# An antibody Fv against a Streptomyces DUF5753 domain-containing protein

Target sequence: MERKAARILDYSTNLVMGILQTEAYARAIFQGYFSRGEEEVIEGKVTARVRRRDVFDRDAPPYLWSILHEACLRTIVGSVEVMAGQLEYLLTAAASPHIKLQVMPFSAGAPAASTRPFTVLRFTGAPTVLYTETRVGGRMHDSARTVDAALDDYDLLRAHALSPDRSVTLLKTLLKEYRA

Starting Fv, with each chain numbered sequentially: VH: QVQLVQSGGEVKKPGASVKVSCKASGYDINQFAISWVRQAPGQGLEWMGWIRFKYGITNYEQKFQGRVTMTTDTSTGTAYMELRSLTSDDTAVYYCARNIVLLARESGVSFMDVWGQGTTVTVSS VL: DIQLTQSPDSLAVSLGERATINCKSSQSLSGNTKSLHALAWYQQKPGQPPKLLIYWGSIRASGVPDRFSGSGSGTDFTLTISSLQAEDVAVYYCQQSLQSPATFGGGTKVDIK

This is the structural model for those sequences.
Amino acid sequence: MERKAARILDYSTNLVMGILQTEAYARAIFQGYFSRGEEEVIEGKVTARVRRRDVFDRDAPPYLWSILHEACLRTIVGSVEVMAGQLEYLLTAAASPHIKLQVMPFSAGAPAASTRPFTVLRFTGAPTVLYTETRVGGRMHDSARTVDAALDDYDLLRAHALSPDRSVTLLKTLLKEYRA
Amino acid sequence: QVQLVQSGGEVKKPGASVKVSCKASGYDINQFAISWVRQAPGQGLEWMGWIRFKYGITNYEQKFQGRVTMTTDTSTGTAYMELRSLTSDDTAVYYCARNIVLLARESGVSFMDVWGQGTTVTVSS
Amino acid sequence: DIQLTQSPDSLAVSLGERATINCKSSQSLSGNTKSLHALAWYQQKPGQPPKLLIYWGSIRASGVPDRFSGSGSGTDFTLTISSLQAEDVAVYYCQQSLQSPATFGGGTKVDIK
Repeated sequence: MERKAARILDYSTNLVMGILQTEAYARAIFQGYFSRGEEEVIEGKVTARVRRRDVFDRDAPPYLWSILHEACLRTIVGSVEVMAGQLEYLLTAAASPHIKLQVMPFSAGAPAASTRPFTVLRFTGAPTVLYTETRVGGRMHDSARTVDAALDDYDLLRAHALSPDRSVTLLKTLLKEYRA
Repeated sequence: QVQLVQSGGEVKKPGASVKVSCKASGYDINQFAISWVRQAPGQGLEWMGWIRFKYGITNYEQKFQGRVTMTTDTSTGTAYMELRSLTSDDTAVYYCARNIVLLARESGVSFMDVWGQGTTVTVSS
Repeated sequence: DIQLTQSPDSLAVSLGERATINCKSSQSLSGNTKSLHALAWYQQKPGQPPKLLIYWGSIRASGVPDRFSGSGSGTDFTLTISSLQAEDVAVYYCQQSLQSPATFGGGTKVDIK
């Protein structure tokens, strides 16, 4: 789905959005879910995660709007070194003309109706879809009512998140803290 | 450990060509580009161009277009820079350096965070 | 092409004193956000490759001592060494990464007075 999208809108809370994860960050996540002796499975999942970025290698790459809750930036995945590398990557992503990055601060409270992560995918010449993760796996939603409600929720999240510039400032501060 | 290891120094005559190698290891090479930067004796740094391992996309500084060819061998993780029609003005240390290429295919924003040890090329008659 | 002019060409600073190096760009180095400047600083010691010190105008690279700081915006940038140490004797280069081709300043040689 992401491979054909013209625009991607993402709200992530506990973990950095998968398309923006570094290899080390992704590996640390999968190591937390799999036992020792499953290294080939872990590496396969890391490779698949990193390959999601291939969508930006096409001639008409999508535009990405990513809102990251402050919680995912402060939750230590793997180590402080892994987190520093992940934040450095986010700063580089924020510089891309195809990416808008905002942080949802803890101080924003609960301005949205839902705090659960979701992704909206927009296509040229196809209906917009909503993607959510559930306990039983990912789910695609394509009803106009459901999609329109998600778009309204995203507008509210965007309005309460830090501006892109203030978000970069917070990322710089956190990066400095992880490198202390 | 992220590492760039270059081929050894070379002495060349004017009119010859040189091909310098740069072996990249310890990271996912498809997410980065390799820049080539040279430094003449007692002089500053001069960017020559970059190449991405992914798709072999190149970007050459105009001064070197027509004389430089940058290539990669993804199976070995090695980047190459060939400079043709050498003159004494090409005497320099040639560095490879890892650039962080943004998600977009043709991003120009890049910093050189890991450098090779340098390859001295001397052009003399 | 974006030209970078460094000043001074060289300076001598007493051990423990502040060293200040300037880099002026022919055009603004602000990118998509005004908080990120497409400017880096490198240190090069004799016989060694350059080493990244500062990127995005003000962010220290991993392992770089906190006596090194970068500041500035738009076209005017500064590298500051707050308390010069003997191991800081080197040539320092600024580099812009806003657009291709990447370009460097002419360098500033820092010596102990």

All structures and binding effects described here were computed, so they may be plausible but remain unmeasured.

## The heavy loops and neighboring light-chain contacts

Step 1 combined heavy D28E with light N32F/S62N. Heavy D28 lay near the like-charged target E23, light N32 hydrogen-bonded to the backbone of target A95 and S96, and light S62 grazed target R179. The variant underperformed the starting design in silico and was dropped. Heavy E28 touched target E23, light F32 met target K100, and light N62 rested against target R179. Keeping the charge repulsion while losing backbone hydrogen bonds may have outweighed these contacts.

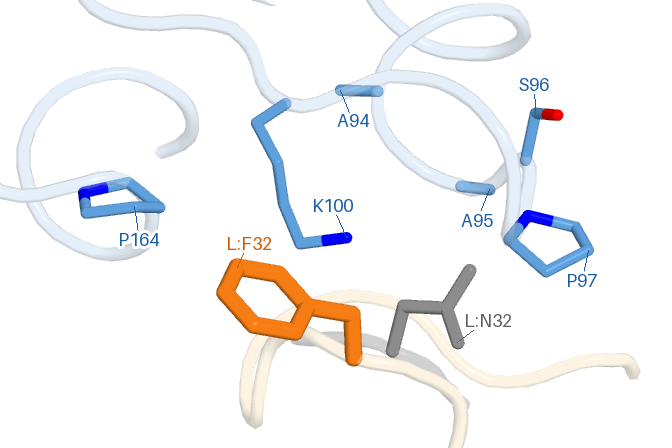
Light N32F is shown near target A95, S96 and K100, with the old side chain gray, the new one orange and target residues blue. Only one of the repeated predictions is pictured each time, with dashes for its possible hydrogen bonds; the text counts only contacts that most of the models share.

Step 2 paired heavy V101Q with light Y55W. Heavy V101, in CDR-H3, had no lasting target contact, while the framework residue light Y55 lay against target E88 and hydrogen-bonded to it. In silico, the pair outperformed the start and became the parent for the next swaps. Heavy Q101 reached target Y89, and light W55 stayed against target E88 without the hydrogen bond. Glutamine's longer reach may have helped, though this step could not separate the swaps.

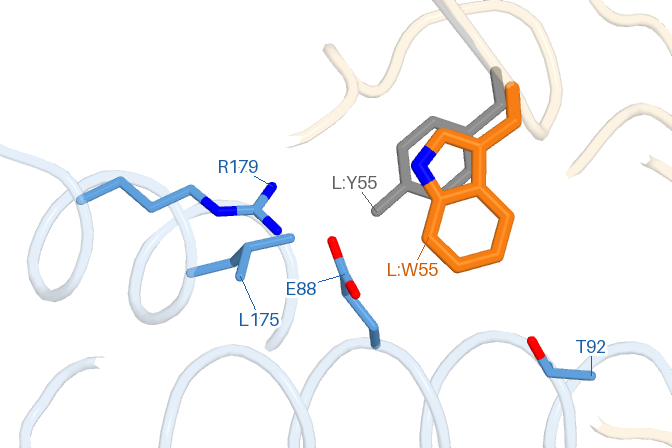
Light Y55W is shown with target E88, T92, L175 and R179.

## The light chain along target D165 to K172

Step 3 made light K34R/L36Y in CDR-L1. The backbone of light K34 hydrogen-bonded to target D165, and light L36 nestled among target L91, A94, A95 and V168. This design underperformed the parent by a wide margin and was discarded. It could not be placed reliably on the target, leaving no new contacts to interpret. Tyrosine may have been too bulky for the leucine's niche, but that is conjecture.

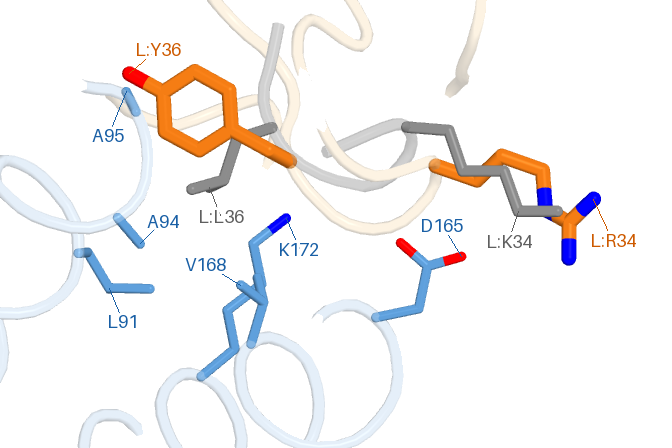
Light L36Y and K34R are shown with target L91, A94, A95, D165 and V168.

Step 4 was the single swap light S58D, in CDR-L2, where serine hydrogen-bonded to target K172. It outperformed the parent in silico and was carried forward. Aspartate formed a salt bridge with that lysine, while light T33 gained a hydrogen bond to the backbone of target A94 and contact with target D165. Giving a positive side chain a negative partner was the likely benefit.

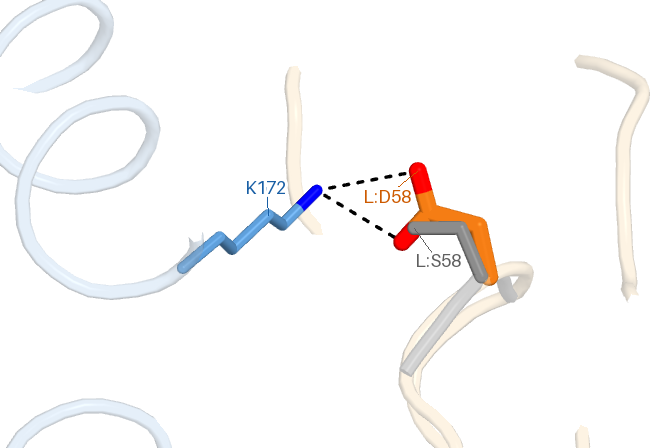
Light S58D is shown beside target K172.

Step 5 tried light N32G/T33V. Light N32 hydrogen-bonded to the backbone of target S96 and touched P97, while light T33 bonded to the backbone of target A94 and touched D165 and V168. The variant matched the parent in silico, and the parent stayed. Glycine made no persistent contact, and valine kept only threonine's packing. The lost hydrogen bonds may have been worth little, since water can satisfy exposed polar groups too.

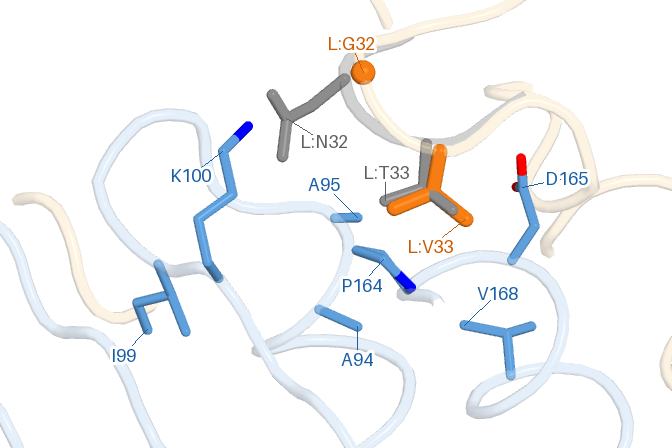
Light T33V and N32G are shown near target A94, D165 and V168.

## The hydrophobic surfaces around target Y89 and L91

Step 6 joined heavy L102F/L103S to light L36P. Heavy L102 only brushed target T92, heavy L103 sat against target F56 and I99, and light L36 occupied its niche beside target L91. The combination heavily underperformed the parent and was rejected. Heavy F102 spread across target L20, F56, Y89, A93, S96 and I99, but heavy S103 kept only target F56 and light P36 only target V168. The ring's new contacts apparently could not offset losing both leucines, and proline may also have distorted CDR-L1.

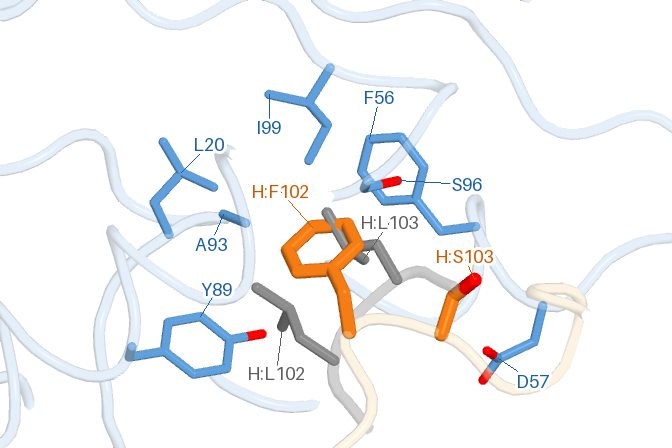
Heavy L102F and L103S are shown with target L20, F56, Y89 and I99.

Step 7 introduced light I59F/A61I in CDR-L2. Light I59 lay against target L91 and K172, and light A61 skimmed target R179. The result was a large underperformance in silico, so the parent was retained. Light F59 touched target K172 and L175 but left L91, while light I61 remained marginal. Several CDR-L1 contacts also vanished, suggesting that the added bulk shifted the light chain.

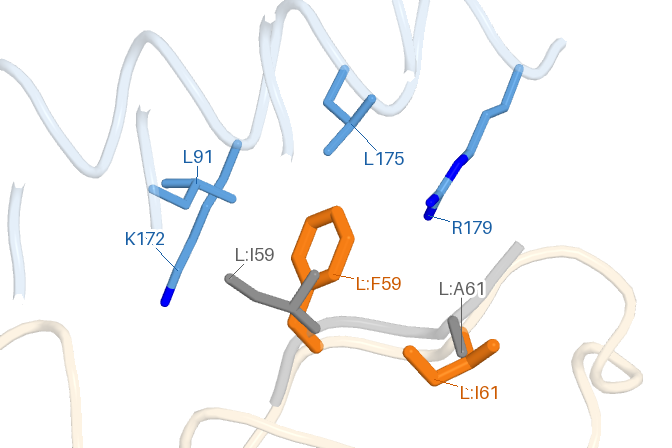
Light I59F and A61I are shown with target L91, K172, L175 and R179.

Step 8 changed that same isoleucine alone, with light I59H at the contact with target L91 and K172. It underperformed the parent and was set aside. Histidine hydrogen-bonded to target E88 and touched L91 and L175, but no longer met K172. A branched aliphatic side chain probably fitted between the leucine and the lysine's hydrocarbon stem better than a ring did.

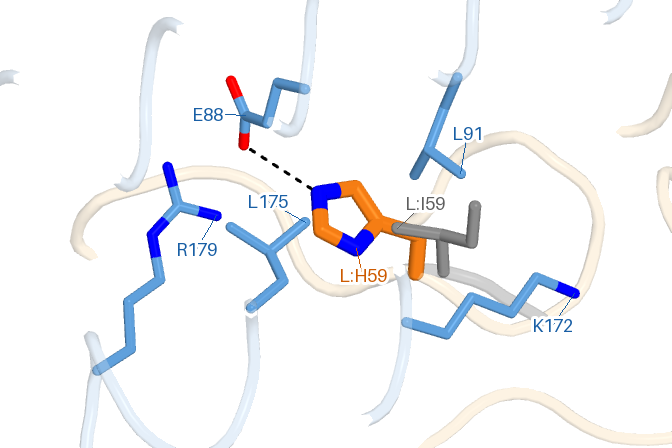
Light I59H is shown with target E88, L91, K172 and L175.

Step 9 made heavy D28N/Q31L/L103I. In CDR-H1, heavy D28 still faced target E23 and heavy Q31 touched target V50, while heavy L103 contacted target F56 and I99. Together the swaps outperformed the parent in silico, and all were kept. Heavy N28 hydrogen-bonded to target E23, heavy L31 lay against target E23 and V50, and heavy I103 moved to target Y89 and A93. Relief of charge repulsion and better nonpolar packing were both plausible causes, but no swap was tested alone.

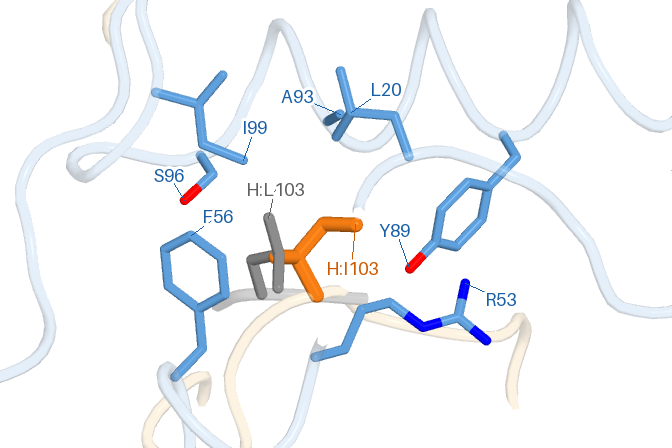
Heavy L103I is shown with target F56, Y89, A93 and I99.

## The charged surfaces around target D57, E88 and K172

Step 10 combined heavy R52Y with light D58N/A61T. Heavy R52, in CDR-H2, formed a salt bridge with target D57, light D58 formed one with target K172, and light A61 was in faint contact with target R179. The design underperformed the parent severely and went no further. Heavy Y52 found no stable partner, light N58 made only a hydrogen bond to target K172, and light T61 stayed peripheral. Losing the salt bridges was the likeliest cause.

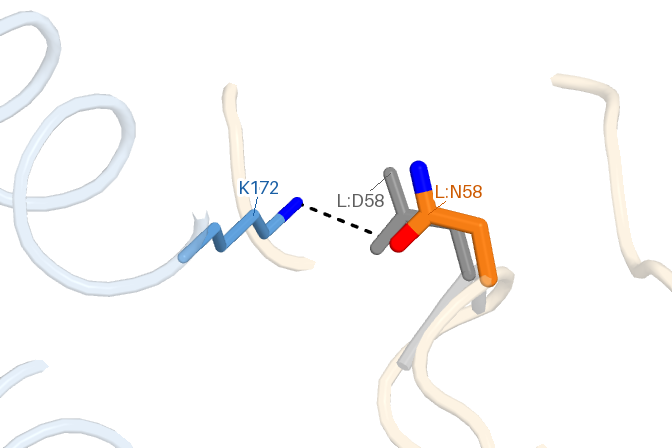
Light D58N is shown beside target K172.

Step 11 brought together heavy K54R/Q101F and light S35W. Heavy K54 formed a salt bridge with target D54, heavy Q101 touched target Y89, and the backbone of light S35 hydrogen-bonded to target D165 and K172. This set underperformed in silico, leaving the parent in place. Heavy R54 kept the bridge but approached the positive target R51, and heavy F101 left target Y89 and merely grazed T92. Light W35 rested against target D165, keeping its backbone bond only to K172. Any of these changes could have hurt.

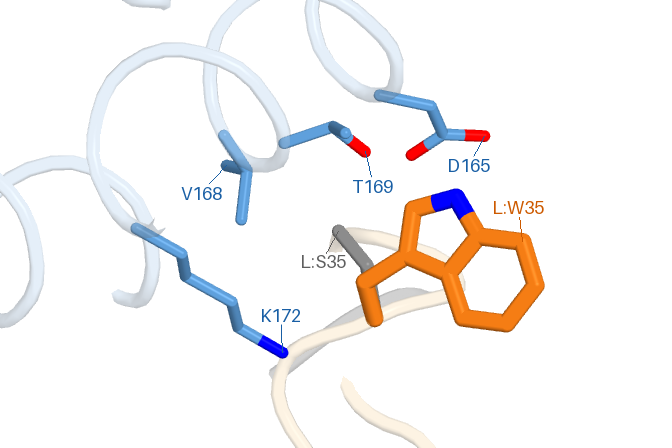
Light S35W is shown with target D165, V168, T169 and K172.

Step 12 tested heavy R105K in CDR-H3, where arginine lay against target D57 and hydrogen-bonded to its backbone. The swap performed on a par with the parent and was not adopted. Lysine preserved those interactions and added a salt bridge with target D59. The contacts did not explain why this brought no gain, although either basic residue seemed to suit this acidic stretch.

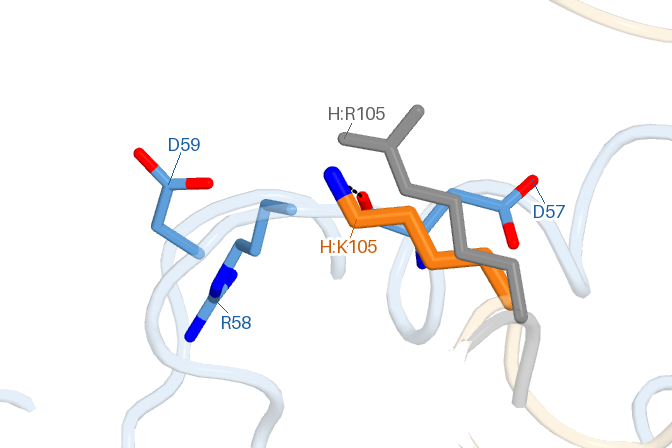
Heavy R105K is shown with target D57, R58 and D59.

Step 13 restored the original framework residue with light W55Y, where tryptophan lay against target E88. In silico it drew level with the parent, which kept its tryptophan. Tyrosine held that contact and hydrogen-bonded to target E88 and R179. Either ring apparently served, suggesting that heavy V101Q drove the gain in step 2, although the background had since changed.

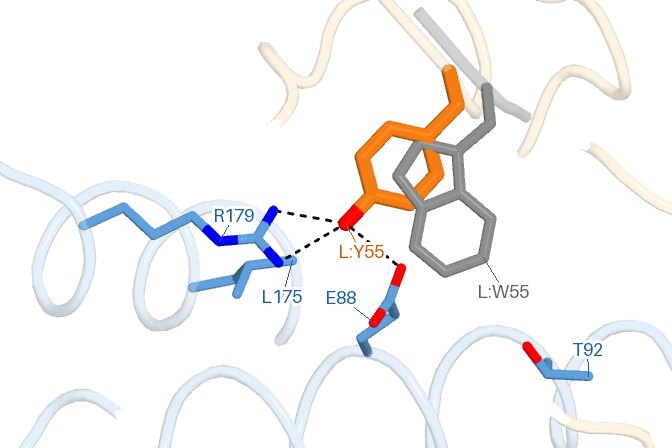
Light W55Y is shown with target E88, T92, L175 and R179.

Step 14 made light D58Q/I59E, replacing the aspartate that bridged to target K172 and the isoleucine that touched target L91 and K172. The pair underperformed the parent and was not kept. Light Q58 scarcely reached the lysine, while light E59 took over the salt bridge but lost target L91. Moving the charge along by one residue probably sacrificed useful hydrophobic packing.

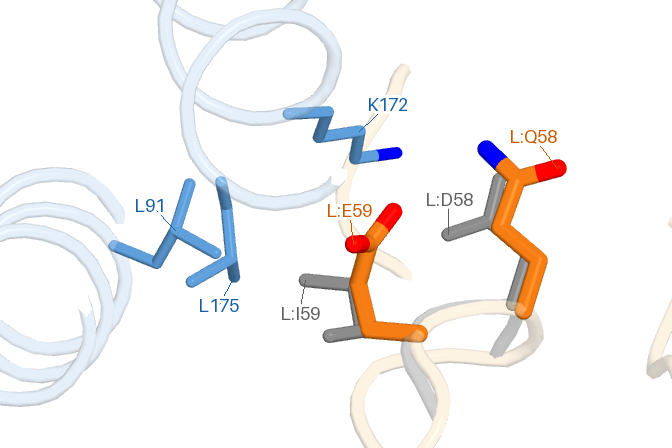
Light I59E and D58Q are shown with target L91, K172 and L175.

## The interface as a whole

The best design came from step 9 and carried heavy D28N/Q31L/V101Q/L103I with light Y55W/S58D. It far outperformed the start in silico, and its interface was predicted with confidence.

Final Fv: VH: QVQLVQSGGEVKKPGASVKVSCKASGYNINLFAISWVRQAPGQGLEWMGWIRFKYGITNYEQKFQGRVTMTTDTSTGTAYMELRSLTSDDTAVYYCARNIQLIARESGVSFMDVWGQGTTVTVSS VL: DIQLTQSPDSLAVSLGERATINCKSSQSLSGNTKSLHALAWYQQKPGQPPKLLIWWGDIRASGVPDRFSGSGSGTDFTLTISSLQAEDVAVYYCQQSLQSPATFGGGTKVDIK

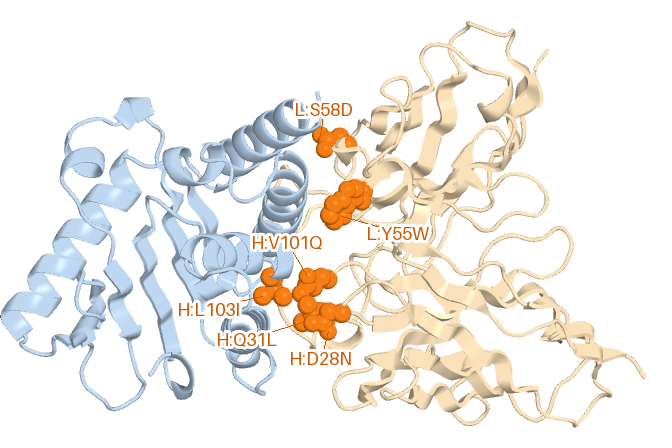
The final complex is shown with the target pale blue, the binder pale orange and side chains that differ from the start as orange spheres.

On the light chain, the predictions favor aspartate at 58 to pair with target K172, beside isoleucine at 59 against target L91 and K172. These positions had the clearest evidence, from single swaps. Light 55 accepts tryptophan or tyrosine, and light 32 and 33 tolerated losing their hydrogen bonds. Leucine at light 36 appears worth keeping, though it was only replaced alongside other swaps.

On the heavy chain, the predictions favor a neutral amide at 28 facing target E23, leucine at 31 against target V50, and glutamine at 101 with isoleucine at 103 around target Y89. They also favor arginine at 52 and lysine at 54 opposite target D57 and D54, though all these preferences rest on combined swaps. Heavy 105 takes arginine or lysine.

The predictions argue against an acid facing target E23, rings or a charge at light 59, and giving up the salt bridges to target D57 and K172. Extra contacts from a bulky residue did not rescue designs that disturbed the existing fit.